# An antibody Fv at the helical face of a YolD-like protein

A single glutamate, set among hydrophobic residues on a helix, is the most distinctive feature of this site: a binder has to satisfy its charge while covering the greasy surface around it. The target is a YolD-like family protein from Bacillus, and the sequence used may be one domain of it. The binder is an antibody Fv, with its heavy chain marked H: and its light chain marked L:. Numbering runs sequentially along each chain shown and is not a standard antibody scheme. The structures and the outcomes below are all computed, not measured, so experiments could show different effects on binding.

Target sequence: MKFILPEHNEALRQLHLAKKIERLVLSPEQLEEFEYTIATAMSEDLALNFDLFDNRFVREITGKVGYVDHLRKEFKVKDDRGDTNFIRFADILNVKTP

Starting design: VH: QVQLKQSDAELVKPGASVKISCKASGYPSHIYPTHWVKQKPEQGLDWIGYIDVMNGQIKYNEKFKDKVTLTADKSSSTASMHLNSLTSEDSAVYFCKRDLVFRLYWGQGTTLTVSS VL: DILMTQSHKFMSTSVGDRVSITCKASQDVGLEIAWYQQKPGRSPKVLIYSYLIRATGVPDRFTGSGSGTDFTLTISNVQSEDLTDYFCQQSYHYPQTFGVGTKLELK

Modelled complex:
């Protein structure tokens, strides 16, 4: 286990900002496809498979969007195990139908 | 592709009311809230409020709460803004817009002119 | 309400130059800044959203940067069609608020 020192607070802030840099590799066409996929699945009450940026790693969640928080810019998703997950729009790297 | 098409320009007399509409196409229209924005020349843009059919929410900027009523009709994919008791200060271009997950879309604008 | 300040109402430039337009928020707005271009009589065109993500079809000479309260739109290799109005918007707090704009003019 590594200790967190006070000077690491700036490093953690810079890592958070790097998530936005990572999303610059997604093409505009991919983002439009993701947008359509999300809207369609929500309208038809279908599950989605999300690939999410999680601190340098890709994390996968499959479930239905139950609520959209437009202020916080996040989805509330109940996964296939019954657990509730909060997915920030900014963390989405990929989305598709299962 | 998402498109937001607004109703035609309006010329109205002081004291009247008007409805400005915004029809969405390209996605299921009820998924995302419709926002409204007022633009007067040389005065910048003011956010009026939004209507969110999916979550059943309406929020107004306090500046406009007594002037504006927002409605939406899911079956026609149309959001509407009703302005009451019009004065010359209400003359402006009014836009609808949508903030999606990855995109922002604006309508073409509706010019409202309030003239005696 | 969150005040969005663009310090220059007008900026003069030449075709081929590099120009930076700044926007300062009165509070932290996270990463939820959009940049717009607007030509007279037209609706705003989204250039950048989430402070650094270029919208579809926007040339790569437009870039966004910044953090916290200080944000910048940079236009490299300015073209004649870029000589118009630019403004920022925060969508992190309600009411959403806009900068008053910066007009980019030919020197």
């Amino acid at each position: 286990m590594k200790f967190i020192l006070p000077e690491h607070n700036e490093a953690l802030r810079q890592l958070h900002l790097a998530k936005k840099i990572e999303r610059l590799v997604l093409s505009p066409e991919q983002l439009e496809e993701f947008e359509y996929t999300i809207a369609t699945a929500m309208s038809e009450d279908l599950a989605l498979n999300f690939d999410l940026f999680d601190n340098r790693f890709v994390r996968e969640i499959t479930g239905k969007v139950g609520y959209v928080d437009h202020l916080r810019k996040e989805f509330k998703v109940k996964d296939d195990r019954g657990d509730t997950n909060f997915i920030r729009f900014a963390d989405i790297l990929n989305v598709k139908t299962p | 592709q998402v498109q937001l098409k607004q109703s035609d320009a309006e010329l109205v007399k002081p004291g009247a009311s008007v409805k400005i509409s915004c029809k969405a196409s390209g996605y299921p229209s009820h998924i995302y809230p419709t926002h409204w924005v007022k633009q007067k020349p040389e005065q910048g843009l003011d956010w009026i409020g939004y209507i969110d059919v999916m979550n059943g929410q309406i929020k107004y900027n306090e500046k406009f709460k007594d002037k504006v009523t927002l409605t939406a009709d899911k079956s026609s994919s149309t959001a509407s803004m009703h302005l009451n008791s019009l004065t010359s200060e209400d003359s402006a271009v009014y836009f609808c817009k949508r903030d999606l997950v990855f995109r922002l879309y604006w309508g073409q604008g509706t010019t409202l002119t309030v003239s005696s | 309400d969150i005040l969005m300040t663009q310090s220059h109402k007008f900026m003069s430039t030449s075709v081929g130059d590099r120009v930076s337009i700044t926007c300062k928020a009165s509070q932290d707005v996270g990463l939820e800044i959009a940049w717009y271009q607007q030509k007279p009589g037209r609706s705003p065109k989204v250039l950048i959203y989430s402070y650094l993500i270029r919208a579809t079809g926007v040339p790569d000479r437009f870039t966004g940067s910044g953090s916290g309260t200080d944000f910048t739109l940079t236009i490299s290799n300015v073209q004649s069609e870029d000589l118009t109005d630019y403004f920022c918007q925060q969508s992190y707090h309600y009411p959403q608020t806009f900068g008053v704009g910066t007009k980019l003019e030919l020197k």

## The site before any swap

The glutamate is target Glu35. In the starting model it took hydrogen bonds from several directions: the side chain of H:Tyr32 and the backbones of H:Val101 and H:Phe102. Around it, H:Phe102 lay against target Leu31, Phe34 and Ile92, while H:Val101 reached Phe75 and Phe89. H:Arg103 formed a salt bridge with target Glu32. CDR-H1 covered Ala39, Met42 and Ser43 farther along the helix, and CDR-H2 met the strand at Tyr67 and Val68. The light chain contributed less, touching Pro28, Leu71 and Lys73 at the edge.

## The CDR-L2 edge and the CDR-H3 tip

The first round tested one swap in CDR-L2, L:tyrosine 51 to phenylalanine. Computationally, the binder carrying it bound comparably to the starting design, which stayed the working design. L:Tyr51 had no steady contact with the target, and the phenylalanine only just reached target Lys20. Removing a hydroxyl that touched nothing probably had little to alter.

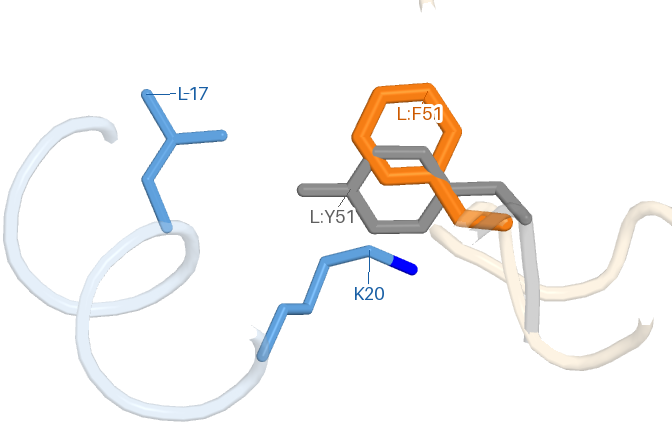
L:tyrosine 51 to phenylalanine near target Leu17 and Lys20, with the old side chain in gray, the new one in orange and the target's residues in blue. Dashes in these pictures mark polar contacts in a single prediction; only those that persist from model to model count as bonds in the text.

The next round made two swaps in CDR-H3, H:valine 101 to isoleucine and H:arginine 103 to phenylalanine. Their joint consequence for complex formation was a predicted gain, and both were carried into the working design. H:Ile101 kept the backbone hydrogen bond to Glu35 and the contacts with Phe75 and Phe89, and it now met Ile38. H:Phe103 gave up the salt bridge with Glu32 but lay against Leu31, Glu32 and Glu35. A plausible reading is that added hydrophobic surface outweighed the lost charge pairing. The round did not show how much each swap contributed.

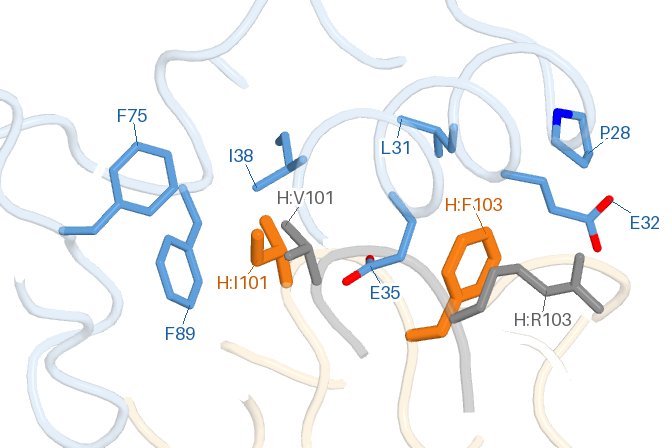
H:valine 101 to isoleucine and H:arginine 103 to phenylalanine, drawn with target Pro28, Leu31, Glu32, Glu35, Ile38, Phe75 and Phe89.

## CDR-H1 and CDR-H2 along the helix and strand

Two swaps came together in the following round: H:histidine 30 to proline in CDR-H1 and H:asparagine 55 to glutamine in CDR-H2. With both in place, the binder was predicted to bind about as well as before, and the working design did not change. H:His30 had rested on target Ser43, a contact the proline did not keep. H:Gln55 retained the side-chain hydrogen bond to the backbone of Val68 and the contact with Tyr67, and it also lay against Val68. Elsewhere, H:Tyr32 and the backbone of H:Asp99 both lost contacts with target His70. The pair left open whether one swap was masking the other.

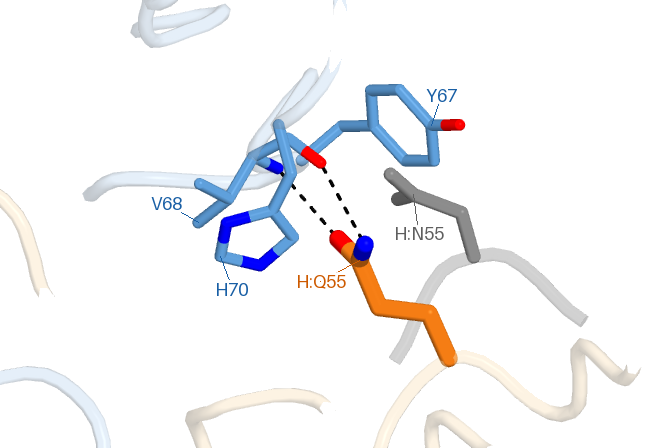
H:asparagine 55 to glutamine beside target Tyr67, Val68 and His70.

H:asparagine 55 to glutamine was then tried alone, with H:His30 left in place. The model's guess was that it strengthened binding, and glutamine joined the working design. It made the same contacts as in the paired round: Tyr67, the side of Val68 and the hydrogen bond to Val68's backbone. The longer side chain probably helped by covering more of the strand while staying polar enough to keep that bond. Set beside the paired round, this result suggests that proline at H:30 had carried a cost.

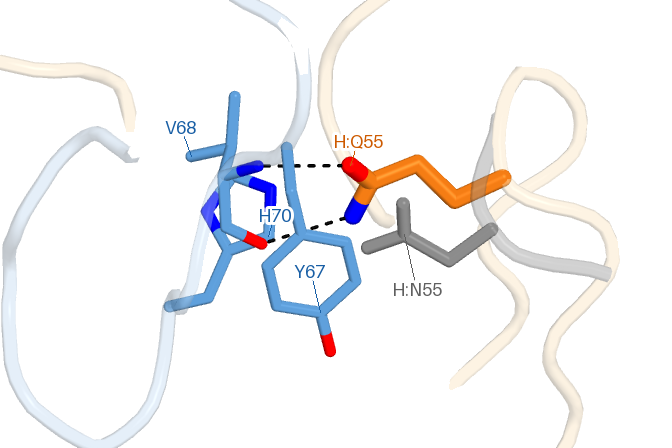
H:asparagine 55 to glutamine, tried alone, with target Tyr67, Val68 and His70.

## CDR-H3 at the glutamate, and the light-chain loops

One round combined H:phenylalanine 102 to histidine, in CDR-H3, with L:threonine 56 to serine, in CDR-L2. Computationally, the binder carrying both bound far less favorably than the working design, and neither was kept. H:Phe102 had touched Leu31, Phe34, Glu35, Ile38 and Ile92. The histidine kept only Leu31 among the hydrophobic contacts, though it held the backbone hydrogen bond to Glu35 and added one from its side chain. A smaller, more polar ring was probably a poor substitute in such greasy surroundings. L:Ser56 still rested on Pro28, as the threonine had, but its own effect was not isolated.

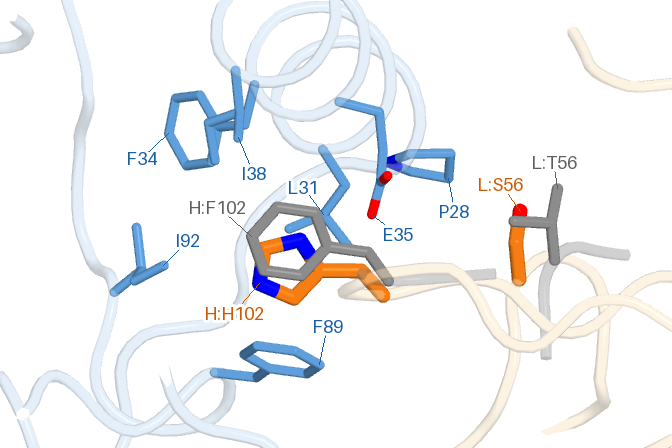
H:phenylalanine 102 to histidine and L:threonine 56 to serine, shown with target Pro28, Leu31, Phe34, Glu35, Ile38, Phe89 and Ile92.

Next came H:histidine 30 to aspartate in CDR-H1 with L:glutamine 96 to leucine in CDR-L3. The predicted consequence for complex formation was no clear difference, and the working design stood. H:His30 had by now formed a hydrogen bond to Ser43, whereas the aspartate made only a marginal approach to it. L:Gln96 had no steady target contact, and its leucine grazed Leu71. Small gains by L:Leu31 against target Leu12 and His16 accompanied the loss of packing between H:Tyr32 and Glu35. These mixed changes do not assign an effect to either swap.

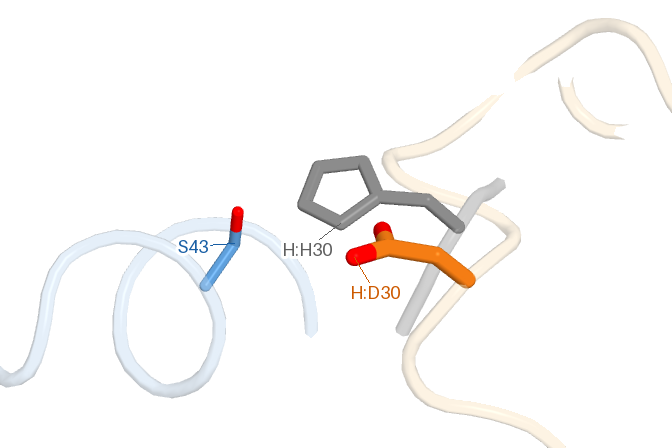
H:histidine 30 to aspartate beside target Ser43.

## CDR-H1 over the end of the helical patch

The next round held one swap, H:isoleucine 31 to valine. The binder ended up, by prediction, binding about as well as before, and isoleucine stayed. Both side chains lay against Ala39, Met42 and Ser43. Valine is only slightly smaller and equally nonpolar, which probably explains the small effect.

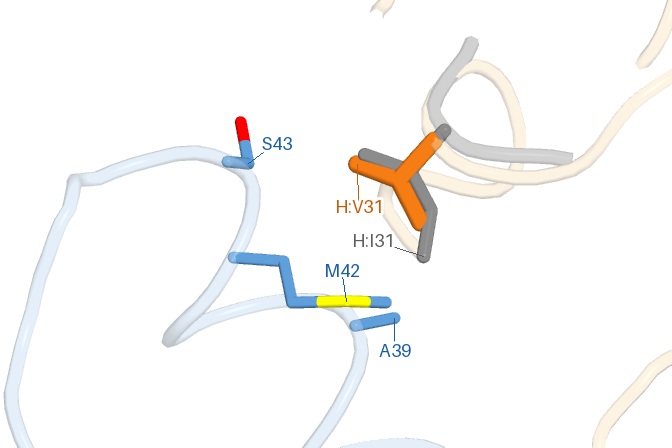
H:isoleucine 31 to valine over target Ala39, Met42 and Ser43.

H:isoleucine 31 to valine then returned together with H:proline 33 to isoleucine. The model's guess this time was weaker binding, and the working design was retained. Valine kept its contacts, and H:Ile33 still touched His70 as the proline had. H:Tyr27, however, lost its side-chain hydrogen bond to the backbone of Glu32, and H:Phe102 lost Phe34. Because the valine alone had made little difference, the isoleucine at H:33 is the likelier source of the cost, although its own contact does not explain why.

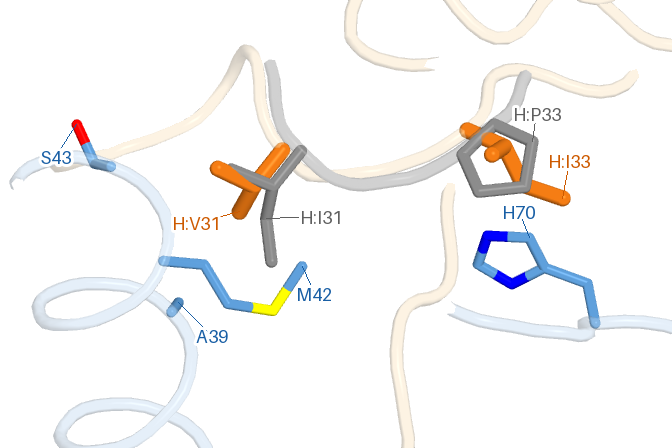
H:isoleucine 31 to valine and H:proline 33 to isoleucine with target Ala39, Met42, Ser43 and His70.

## CDR-L2 and the strand-facing CDR-H2

In CDR-L2, L:leucine 52 to histidine was tried by itself. Computationally, the binder carrying it bound comparably to the working design, which was left alone. Neither side chain had a steady target contact, so there was little for the swap to disturb.

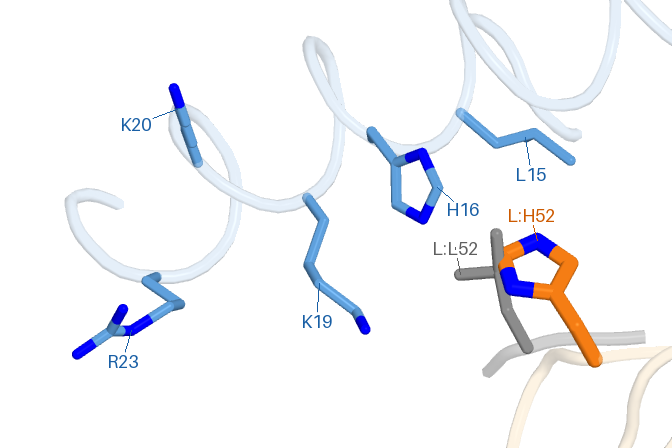
L:leucine 52 to histidine near target Leu15, His16, Lys19, Lys20 and Arg23.

The following round changed two heavy-chain positions, H:glutamine 55 to leucine in CDR-H2 and H:leucine 100 to histidine in CDR-H3. The predicted consequence was a loss, and neither swap was carried forward. H:Leu55 kept Tyr67 but lost both the packing on Val68 and the hydrogen bond to its backbone, as expected of a side chain with no polar group. H:His100 gained a hydrogen bond to Glu35, while H:Tyr32 lost its own to the same residue. The cost could not be divided between the two swaps.

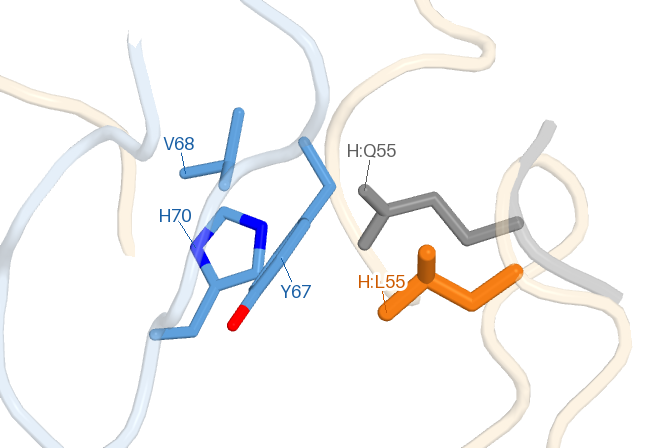
H:glutamine 55 to leucine beside target Tyr67, Val68 and His70.

L:leucine 52 to aspartate, again a single swap, returned to the light-chain edge. The binder was predicted to end up binding about as well as before, so leucine remained. The aspartate did form a salt bridge with target Lys20, where leucine had made no steady contact. An exposed charge pair at the margin probably adds little.

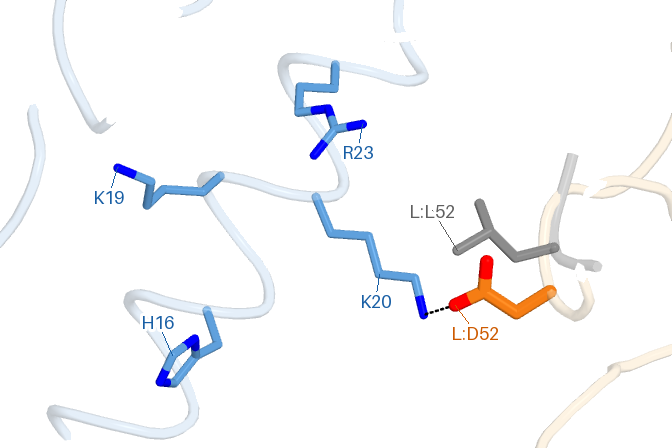
L:leucine 52 to aspartate near target His16, Lys19, Lys20 and Arg23.

## CDR-H2 and CDR-H3 together, then the light-chain side

One round paired H:glutamine 57 to methionine, in CDR-H2, with H:phenylalanine 102 to leucine, in CDR-H3. The model's guess was a large weakening of binding, and the working design stayed as it was. H:Gln57 had made a hydrogen bond to Tyr67, and the methionine found no steady contact. H:Leu102 kept Leu31, Phe34 and the backbone hydrogen bond to Glu35, but lost Ile38 and Ile92. Both positions gave up contacts, so this round could not say which mattered more.

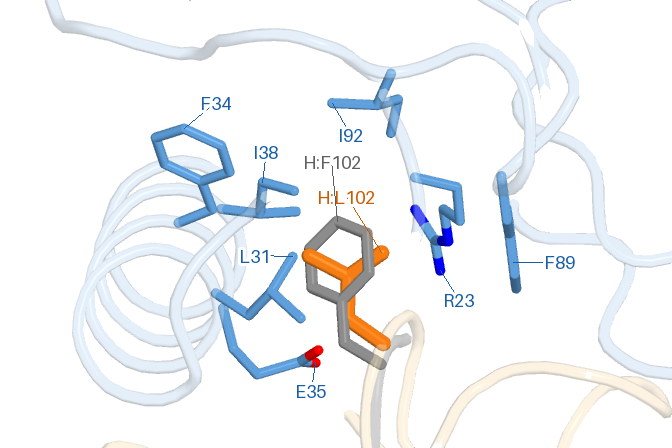
H:phenylalanine 102 to leucine with target Arg23, Leu31, Phe34, Glu35, Ile38, Phe89 and Ile92.

The light chain then took two swaps, L:tyrosine 49 to glycine in the framework and L:tyrosine 92 to leucine in CDR-L3. Computationally, the binder carrying both bound unfavorably compared with the working design, and the tyrosines were kept. They had made only slight contact with Arg23 and Leu71 respectively, and their replacements made none that held. The whole binder also shifted on the target, and H:Tyr27 lost its hydrogen bond to Glu32's backbone. The lost side-chain bulk may have contributed, but the swaps were not separated.

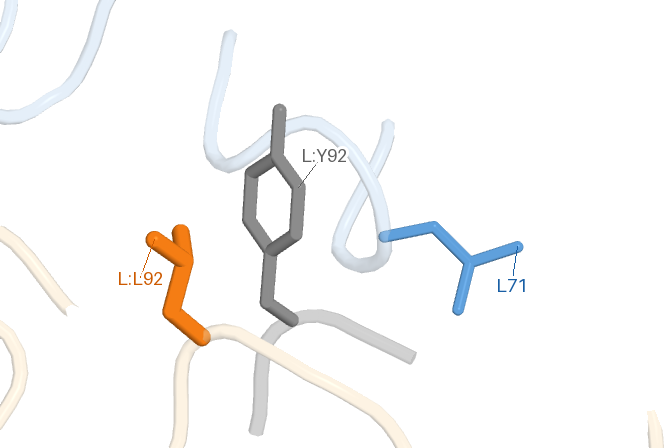
L:tyrosine 92 to leucine beside target Leu71.

## CDR-H1, CDR-H2 and the CDR-H3 aromatic

H:tyrosine 27 to tryptophan, in CDR-H1, was tried with L:tyrosine 51 to asparagine, in CDR-L2. Their consequence for predicted complex formation was no clear difference, and neither was adopted. H:Trp27 lost the hydrogen bond to Glu32's backbone but lay against Glu32 as well as Glu35 and Tyr36. Its larger aromatic surface may have offset the lost bond. Position L:51 had no steady contact before or after.

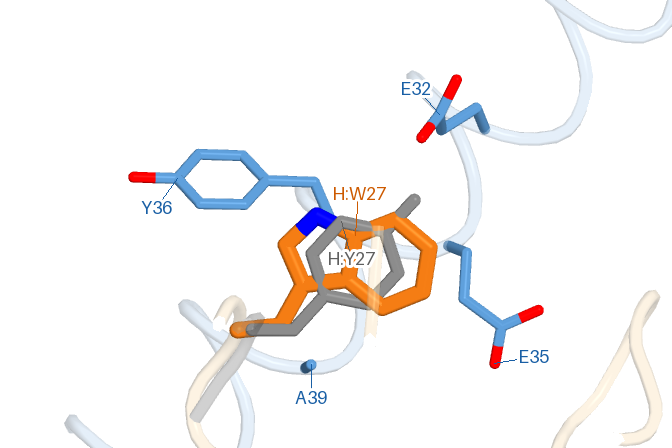
H:tyrosine 27 to tryptophan with target Glu32, Glu35, Tyr36 and Ala39.

A single CDR-H2 swap followed, H:glutamine 55 to arginine. The binder ended up binding worse by prediction, and glutamine was kept. Arginine held Tyr67 and the side-chain hydrogen bond to Val68's backbone but lost the packing on Val68. Its bulk and charge were probably less suited to that nonpolar neighbor.

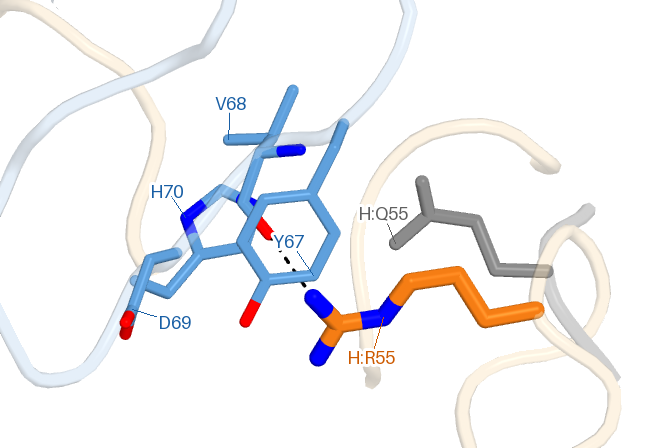
H:glutamine 55 to arginine beside target Tyr67, Val68, Asp69 and His70.

H:phenylalanine 102 to leucine was also tried on its own. The model's guess was again much weaker binding, and phenylalanine stayed. Leucine kept Leu31, Glu35 and the backbone hydrogen bond, but lost Phe34, Ile38 and Ile92. It is hydrophobic too, so the missing aromatic bulk is the likely reason. The result also shows that this swap alone was enough for a large predicted loss, without the change at H:57.

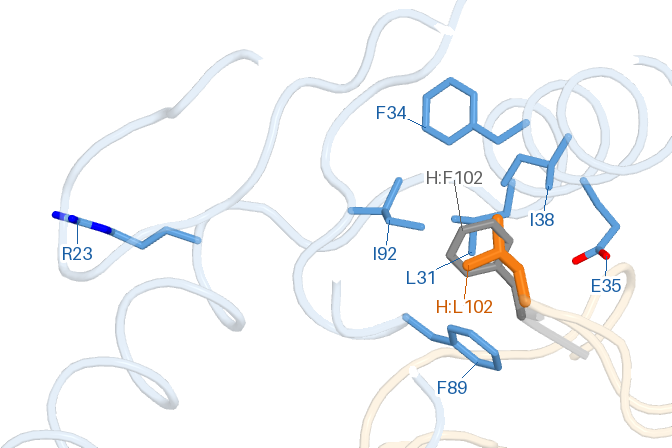
H:phenylalanine 102 to leucine, tried alone, with target Arg23, Leu31, Phe34, Glu35, Ile38, Phe89 and Ile92.

## The best design overall

The best design was the one reached when glutamine entered at H:55. It differs from the start by H:valine 101 to isoleucine, H:arginine 103 to phenylalanine and H:asparagine 55 to glutamine, and it was predicted to bind far better than the start.

Final design: VH: QVQLKQSDAELVKPGASVKISCKASGYPSHIYPTHWVKQKPEQGLDWIGYIDVMQGQIKYNEKFKDKVTLTADKSSSTASMHLNSLTSEDSAVYFCKRDLIFFLYWGQGTTLTVSS VL: DILMTQSHKFMSTSVGDRVSITCKASQDVGLEIAWYQQKPGRSPKVLIYSYLIRATGVPDRFTGSGSGTDFTLTISNVQSEDLTDYFCQQSYHYPQTFGVGTKLELK

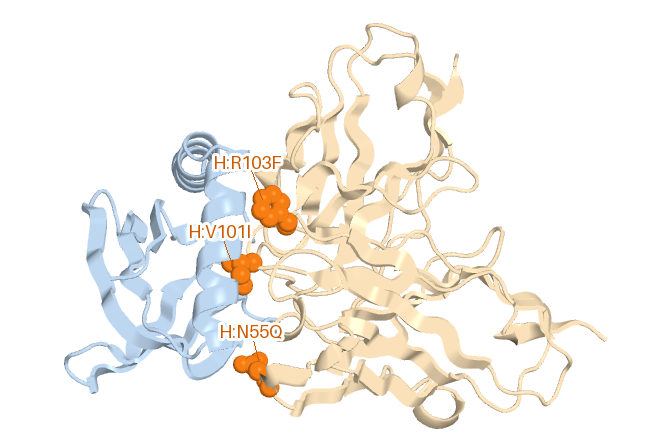
The whole final complex, with the target in pale blue, the binder in pale orange and the side chains that differ from the start as orange spheres.

## What this target wants from a binder

The predictions favor a heavy chain that surrounds Glu35 with hydrogen bonds and hydrophobic contact at once. H:102 carried the clearest demand: a large, nonpolar aromatic side chain among Leu31, Phe34, Ile38 and Ile92. Leucine alone was much worse, and histidine did no better in its pair, even with an extra hydrogen bond to Glu35. Beside it, isoleucine at H:101 and phenylalanine at H:103 were favored as a pair, with their separate shares unknown.

On the strand, H:55 favored a side chain that could both cover Val68 and bond to its backbone. Glutamine did both. Asparagine and arginine kept the bond without the packing, and leucine, tested only in a pair, lost both.

CDR-H1 looked more forgiving. Isoleucine and valine were interchangeable at H:31, and tryptophan at H:27 was tolerated in its pair. Proline at H:30 and isoleucine at H:33 are better avoided, though both cautions rest on comparing paired rounds with single ones.

At the light-chain edge, swaps at L:51 and L:52 changed little, even when one gained a salt bridge. Cutting back L:Tyr49 and L:Tyr92 together was unfavorable, so the predictions advise against trimming both.